How can a nanobody grip a surface where greasy side chains, exposed backbone and charges of both signs lie close together? That is the problem posed by this site on a sulfur carrier protein from Actinomycetota. All structures and outcomes here are model predictions, untested by experiment.

The target sequence: MKVRLRNPDRIVEVDGPAQVSDMLAQLDINPETVLVIHDNTLVTAKAMLPADAEVEIRPVISGGSHG

The starting nanobody: DVQLVESGGGLVQAGGSLRLSCAASGFTVSTDDMYWGRQAPGKGREWVSGIFTDGGRPAYASSVKGRFTISRDNAKNTLYLQMNNLKPEDTALYYCVKIEYDDDSDADGGEPTTYWGQGTQVTVSS

Numbering runs sequentially along each chain rather than following an antibody scheme. Each trial alters the baseline, the best nanobody so far, and contact partners always belong to the target.

What does S105L+P112T do in CDR3, where Ser105 has no lasting partner and Pro112 lies along target Pro59 to Ile61, hydrogen bonding to Ser62 through its backbone? It scores level with the baseline. Leu105 finds no partner, while Thr112 keeps the packing without the bond. Binder Tyr101 also loses its bond to Pro59, so both bonds seem dispensable here.

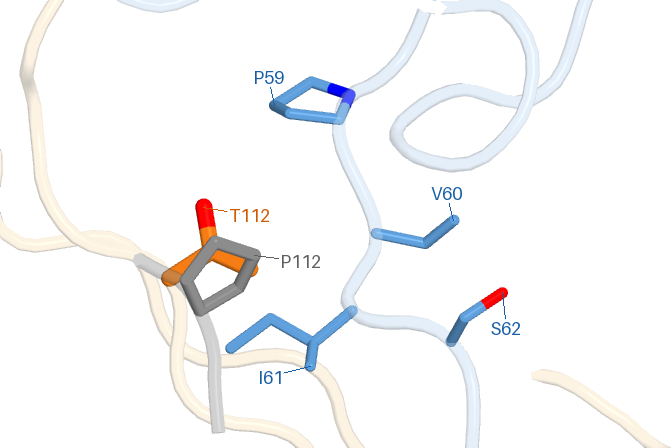
P112T beside target Pro59 to Ser62, with the old side chain gray, the new one orange and the target blue. The close-ups each come from a single predicted structure, whose polar contacts are dashed; some don't hold up in repeat predictions, and the text doesn't count them.

How does A59L+I99Q fare, given that CDR2's Ala59 nestles against target Ile37, Asn40 and Leu42, and CDR3's Ile99 against Val60? The pair scores below the baseline, with no reliable placement on the target. Leucine may crowd a tight spot, or polar glutamine may suit valine poorly.

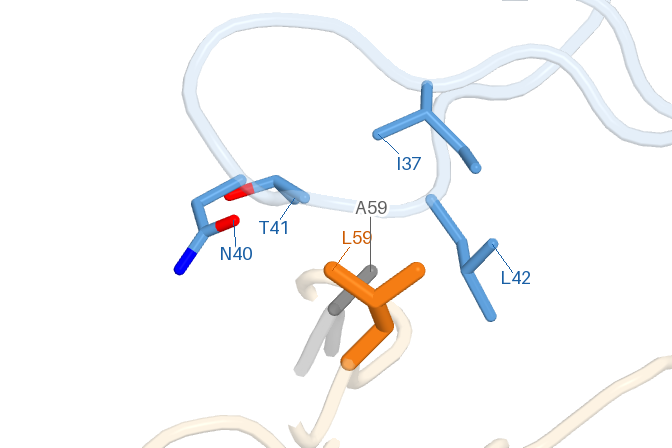
A59L with target Ile37, Asn40, Thr41 and Leu42.

CDR2's Phe52 rests on target Ile37 and Arg58, and CDR3's Asp102 grazes Asn7, so what follows from F52V+D102E? The design scores about even. Val52 reaches only Arg58, Glu102 stays peripheral, and binder Arg57 leaves Asn40 for a salt bridge with Glu56. An aromatic ring appears optional at 52.

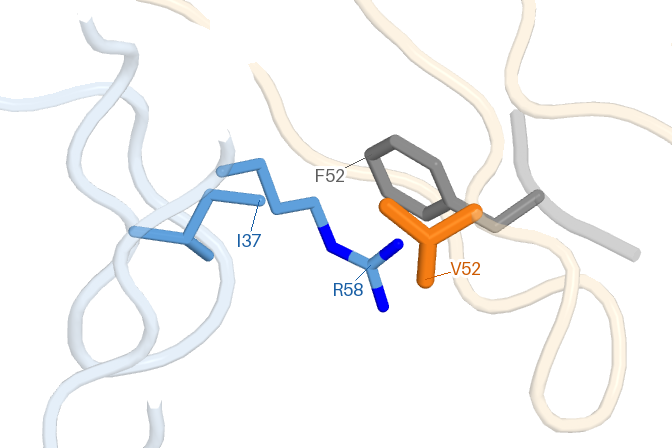
F52V with target Ile37 and Arg58.

What about R57K+S105Y, replacing the CDR2 arginine that leans on target Asn40 and the unengaged CDR3 serine? It scores on a par with the baseline. Lys57 still meets Asn40, and Tyr105 reaches Asn7 and Pro59, while binder Glu111 leaves Ser62. The added contact brings no net gain.

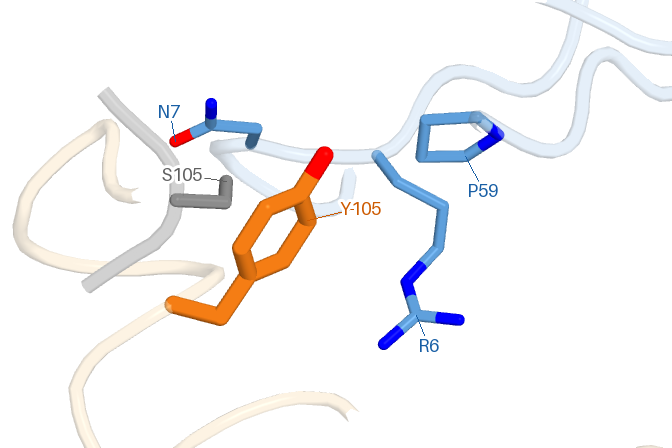
S105Y with target Arg6, Asn7 and Pro59.

Does F52I+S105D matter, with Phe52 covering target Ile37 and Arg58 and Ser105 still free? Again the design scores level. Ile52 keeps only Arg58, Asp105 finds nothing, and binder Arg57 slips off Asn40. Position 52 seems to tolerate smaller hydrophobic side chains.

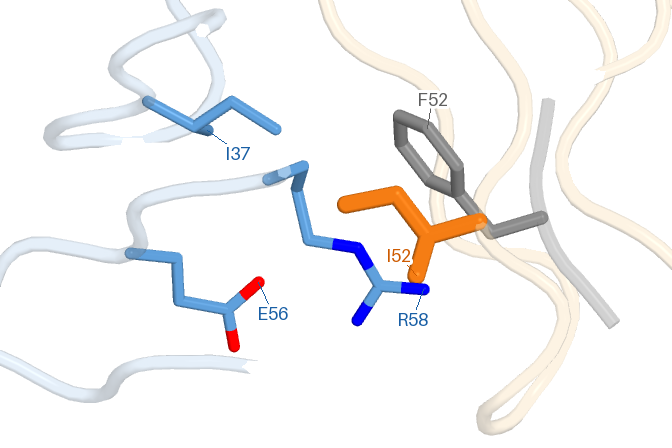
F52I with target Ile37, Glu56 and Arg58.

In CDR3, Tyr101 touches target Pro59 and hydrogen bonds to its backbone, while Pro112 follows Pro59 to Ser62. What comes of Y101F+P112V? It scores above the baseline, and both changes carry forward. Phe101 gives up the bond but contacts Asn7 and Pro59, Val112 meets Pro59 and Ile61, and binder Tyr35 gains Val60. Nonpolar packing may suit this stretch, though neither change can be credited alone.

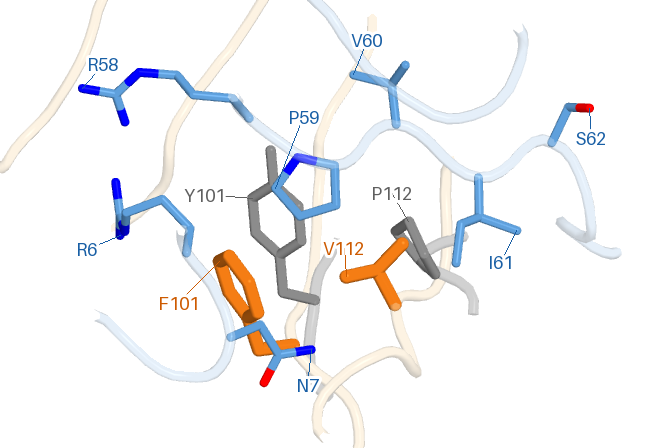
Y101F+P112V with target Arg6, Asn7 and Arg58 to Ser62.

What happens with T53P+G110I, when CDR2's Thr53 has no stable contact and CDR3's Gly110 only brushes target Asn7? This pair scores above the baseline and is kept. Neither new residue holds a steady contact in this model, so contacts do not explain the gain. Adding proline and removing glycine may stiffen the loops.

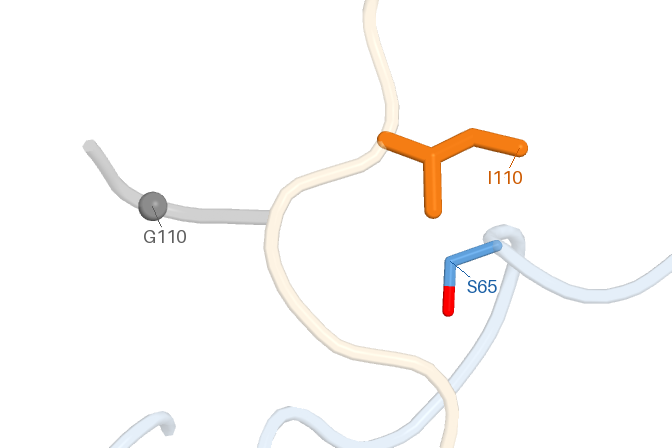
G110I near target Ser65, with the old binder overlaid on the new pose.

How does CDR2 take F52D+P58R, which replaces the ring on target Ile37 and Arg58 and a proline at the edge of Asn40? The design scores far below the baseline, and its position becomes uncertain. Aspartate removes a hydrophobic surface, and the added arginine could also disturb the loop.

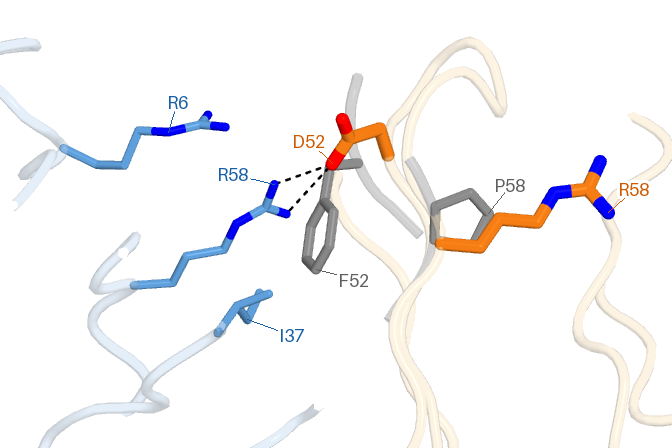
F52D+P58R with target Arg6, Ile37 and Arg58.

And F52D+V112P, altering that same ring along with the valine against target Pro59 and Ile61? It too scores far below. Asp52 hardly reaches Arg58, Pro112 meets Pro59 and Ser62, and binder Asp54 loses its salt bridge to Arg58. A second acid so near Asp54 may upset that pairing.

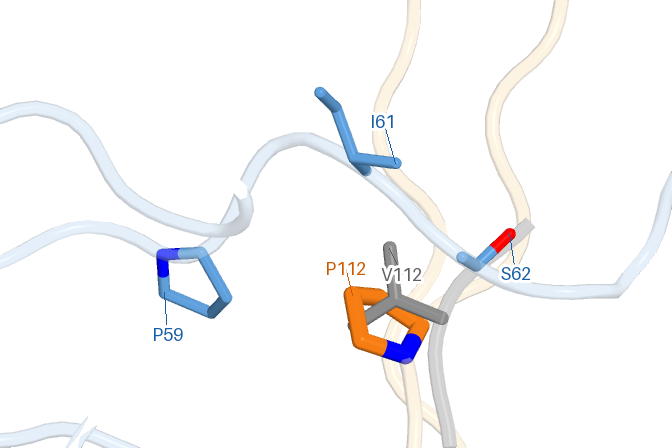
V112P with target Pro59, Ile61 and Ser62.

Where does P58T+F101L land, with Pro58 skimming target Asn40 and Phe101 now touching Arg6, Asn7 and Pro59? It scores above the baseline and replaces it. Thr58 stays marginal, and Leu101 touches only Pro59. Binder Asp33 loses a salt bridge to Arg6, while binder Arg57 trades Asn40 for one with Glu56, despite approaching positive Arg58. That pairing might help, but it also arose in the neutral F52V trial, so the cause is unclear.

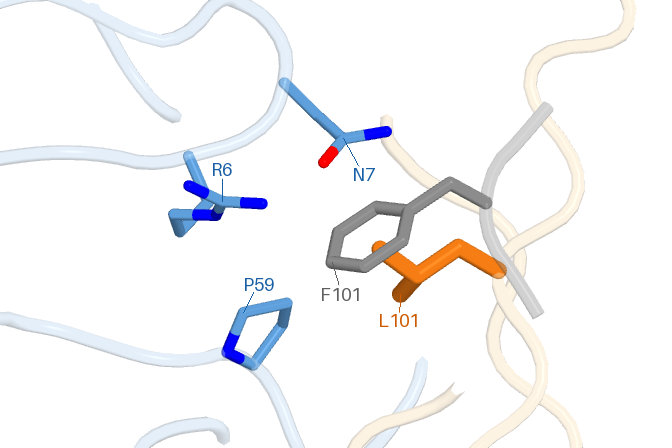
F101L with target Arg6, Asn7 and Pro59.

What is the effect of F52D+D103E, where Phe52 lies over target Ile37 and Arg58 and CDR3's Asp103 grazes Asn7? The result scores far below the baseline. Glu103 remains peripheral. Asp52 forms a salt bridge with Arg58, but binder Asp54 loses its own. With every Asp52 design falling steeply, charge seems a poor substitute for hydrophobic cover here.

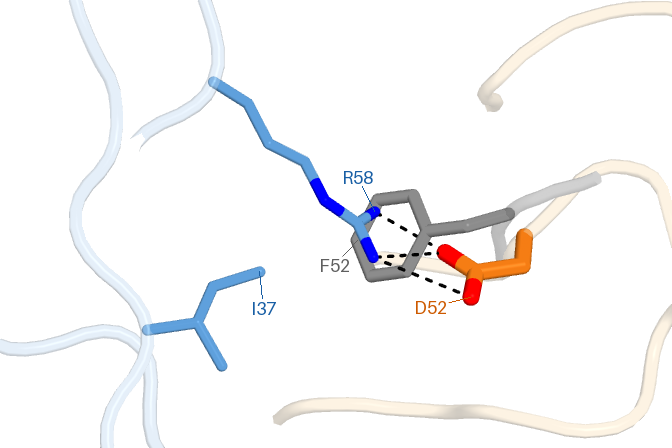
F52D with target Ile37 and Arg58.

Leu101 sits on target Pro59, and Asp103 lies at the fringe of Asn7, so how does L101Y+D103Y compare? It scores about the same. Each tyrosine repeats its predecessor's contact, suggesting that Pro59 accepts either an aromatic or an aliphatic partner.

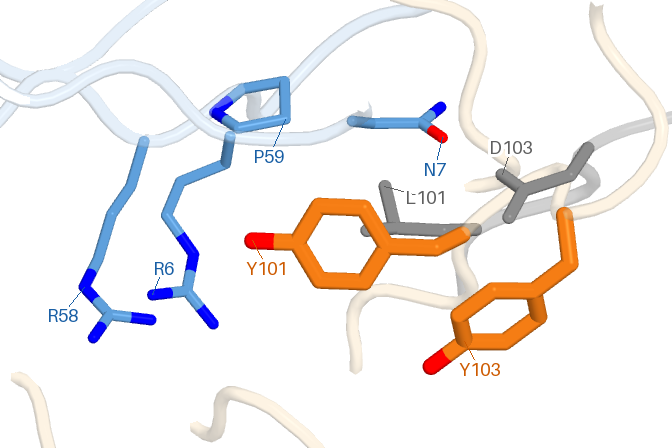
L101Y+D103Y with target Arg6, Asn7, Arg58 and Pro59.

What of D33E+I110T, given that CDR1's Asp33 forms a salt bridge with target Arg58 and Ile110 rests against Asn7 in the current baseline? It scores far below. Glu33 keeps the bridge, but binder Asp54 loses Arg58, binder Ala59 leaves Ile37, and Thr110 scarcely meets Asn7. The longer acid may displace the arginine, though losing isoleucine could also matter.

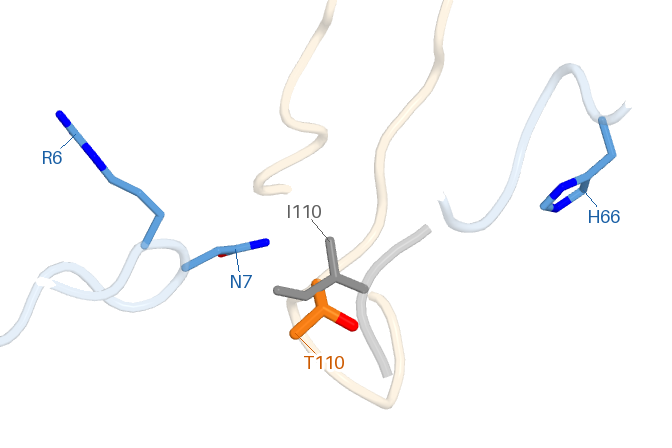
I110T with target Arg6, Asn7 and His66.

How does E111D+V112S perform, when CDR3's Glu111 brushes target Ser62 and Val112 now spans Pro59 to Ser62, with a backbone bond to that serine? The design scores below the baseline. The pose shifts, Asp111 loses touch, and Ser112 hydrogen bonds to Ile61 and Ser62. These bonds apparently fail to replace valine's packing.

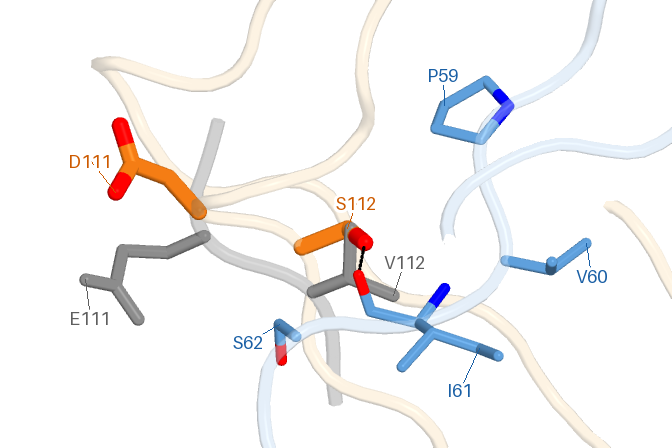
E111D+V112S with target Pro59 to Ser62.

What does F52W+T58I bring, with Phe52 on target Ile37 and Arg58 and Thr58 just reaching Asn40? It scores below the baseline. Both new residues keep the old partners, while binder Ala59 gains Thr41 and binder Asp33 no longer lies closely against Arg58. Tryptophan may crowd the arginine, although Ile58 could share responsibility.

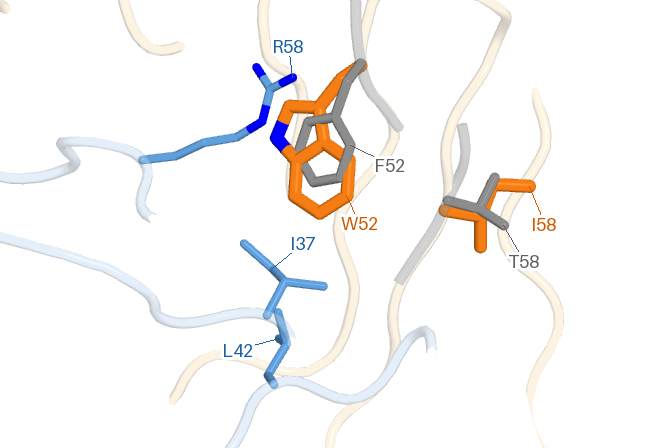
F52W+T58I with target Ile37, Leu42 and Arg58.

Asp33 pairs with target Arg58, and Ala59 fits against Ile37, Asn40 and Leu42. How does D33N+A59L turn out? It scores far below the baseline. Leu59 retains alanine's partners and binder Arg57 bonds to Asn40, but neutral Asn33 only grazes Arg58, and binder Asp54 loses its bridge too. Lost charge pairing is a likely cause, though leucine also featured in an earlier decline.

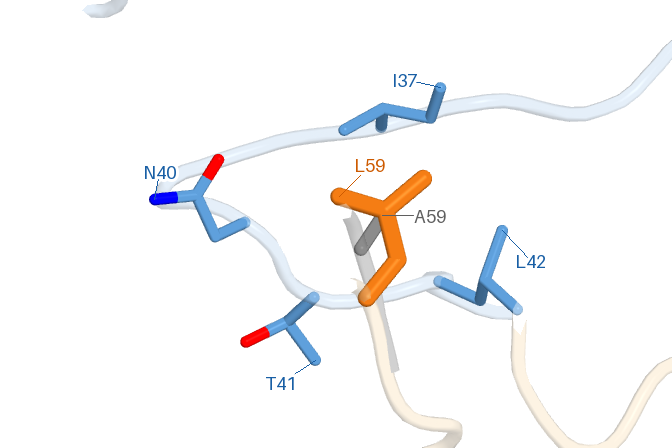
A59L with target Ile37, Asn40, Thr41 and Leu42.

What results from Y35F+V112P, where CDR1's Tyr35 contacts target Leu35 and Val60, and Val112 runs along Pro59 to Ser62? The pair scores far below the baseline. Phe35 keeps Leu35 but loses Val60, while Pro112 preserves the packing and bonds to Ser62. The tyrosine hydroxyl may help position its ring, or proline may constrain CDR3 unfavorably.

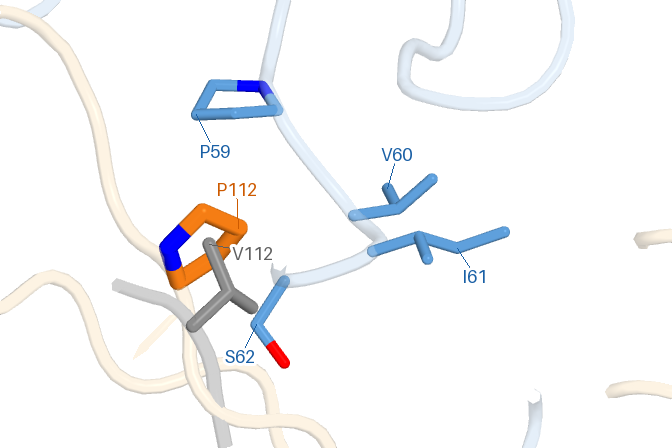
V112P with target Pro59 to Ser62.

The best design overall carries T53P+P58T+Y101L+G110I+P112V. It scores far above the start, and its predicted interface is moderately confident.

Its sequence: DVQLVESGGGLVQAGGSLRLSCAASGFTVSTDDMYWGRQAPGKGREWVSGIFPDGGRTAYASSVKGRFTISRDNAKNTLYLQMNNLKPEDTALYYCVKIELDDDSDADGIEVTTYWGQGTQVTVSS

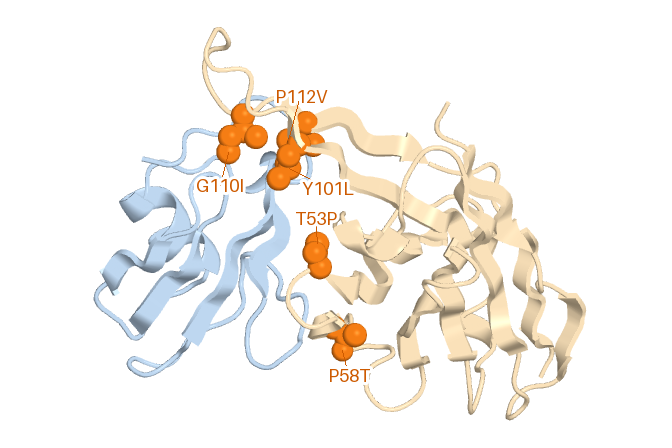
The final complex, with the target pale blue, the binder pale orange and side chains that differ from the start as orange spheres.

So what does this target want? The predictions favor acids at binder positions 33 and 54, both aspartate in the best design, paired with target Arg58. Beside them belongs a hydrophobic residue at 52, where phenylalanine, valine and isoleucine all serve. Binder Tyr35, Trp47 and Ile99 cover the greasy patch of target Leu35 and Val60. Leucine or an aromatic at 101 and valine at 112 suit the stretch beginning at target Pro59, with binder Ile110 beside Asn7.

Small binder Ala59 fits against target Ile37 and Leu42. Hydrogen bonds from binder Tyr60 and Lys65 to the target's Asp39 to Leu42 loop, and from binder Thr114 to the Val60 backbone, complete the modelled interface, though no trial changes those residues.

The predictions argue most consistently against aspartate at 52 and anything that separates binder Asp54 from target Arg58. More tentatively, since changes come in pairs, they disfavor altering Asp33, Tyr35 or Ile99, enlarging Ala59, and placing tryptophan at 52 or serine or proline at 112.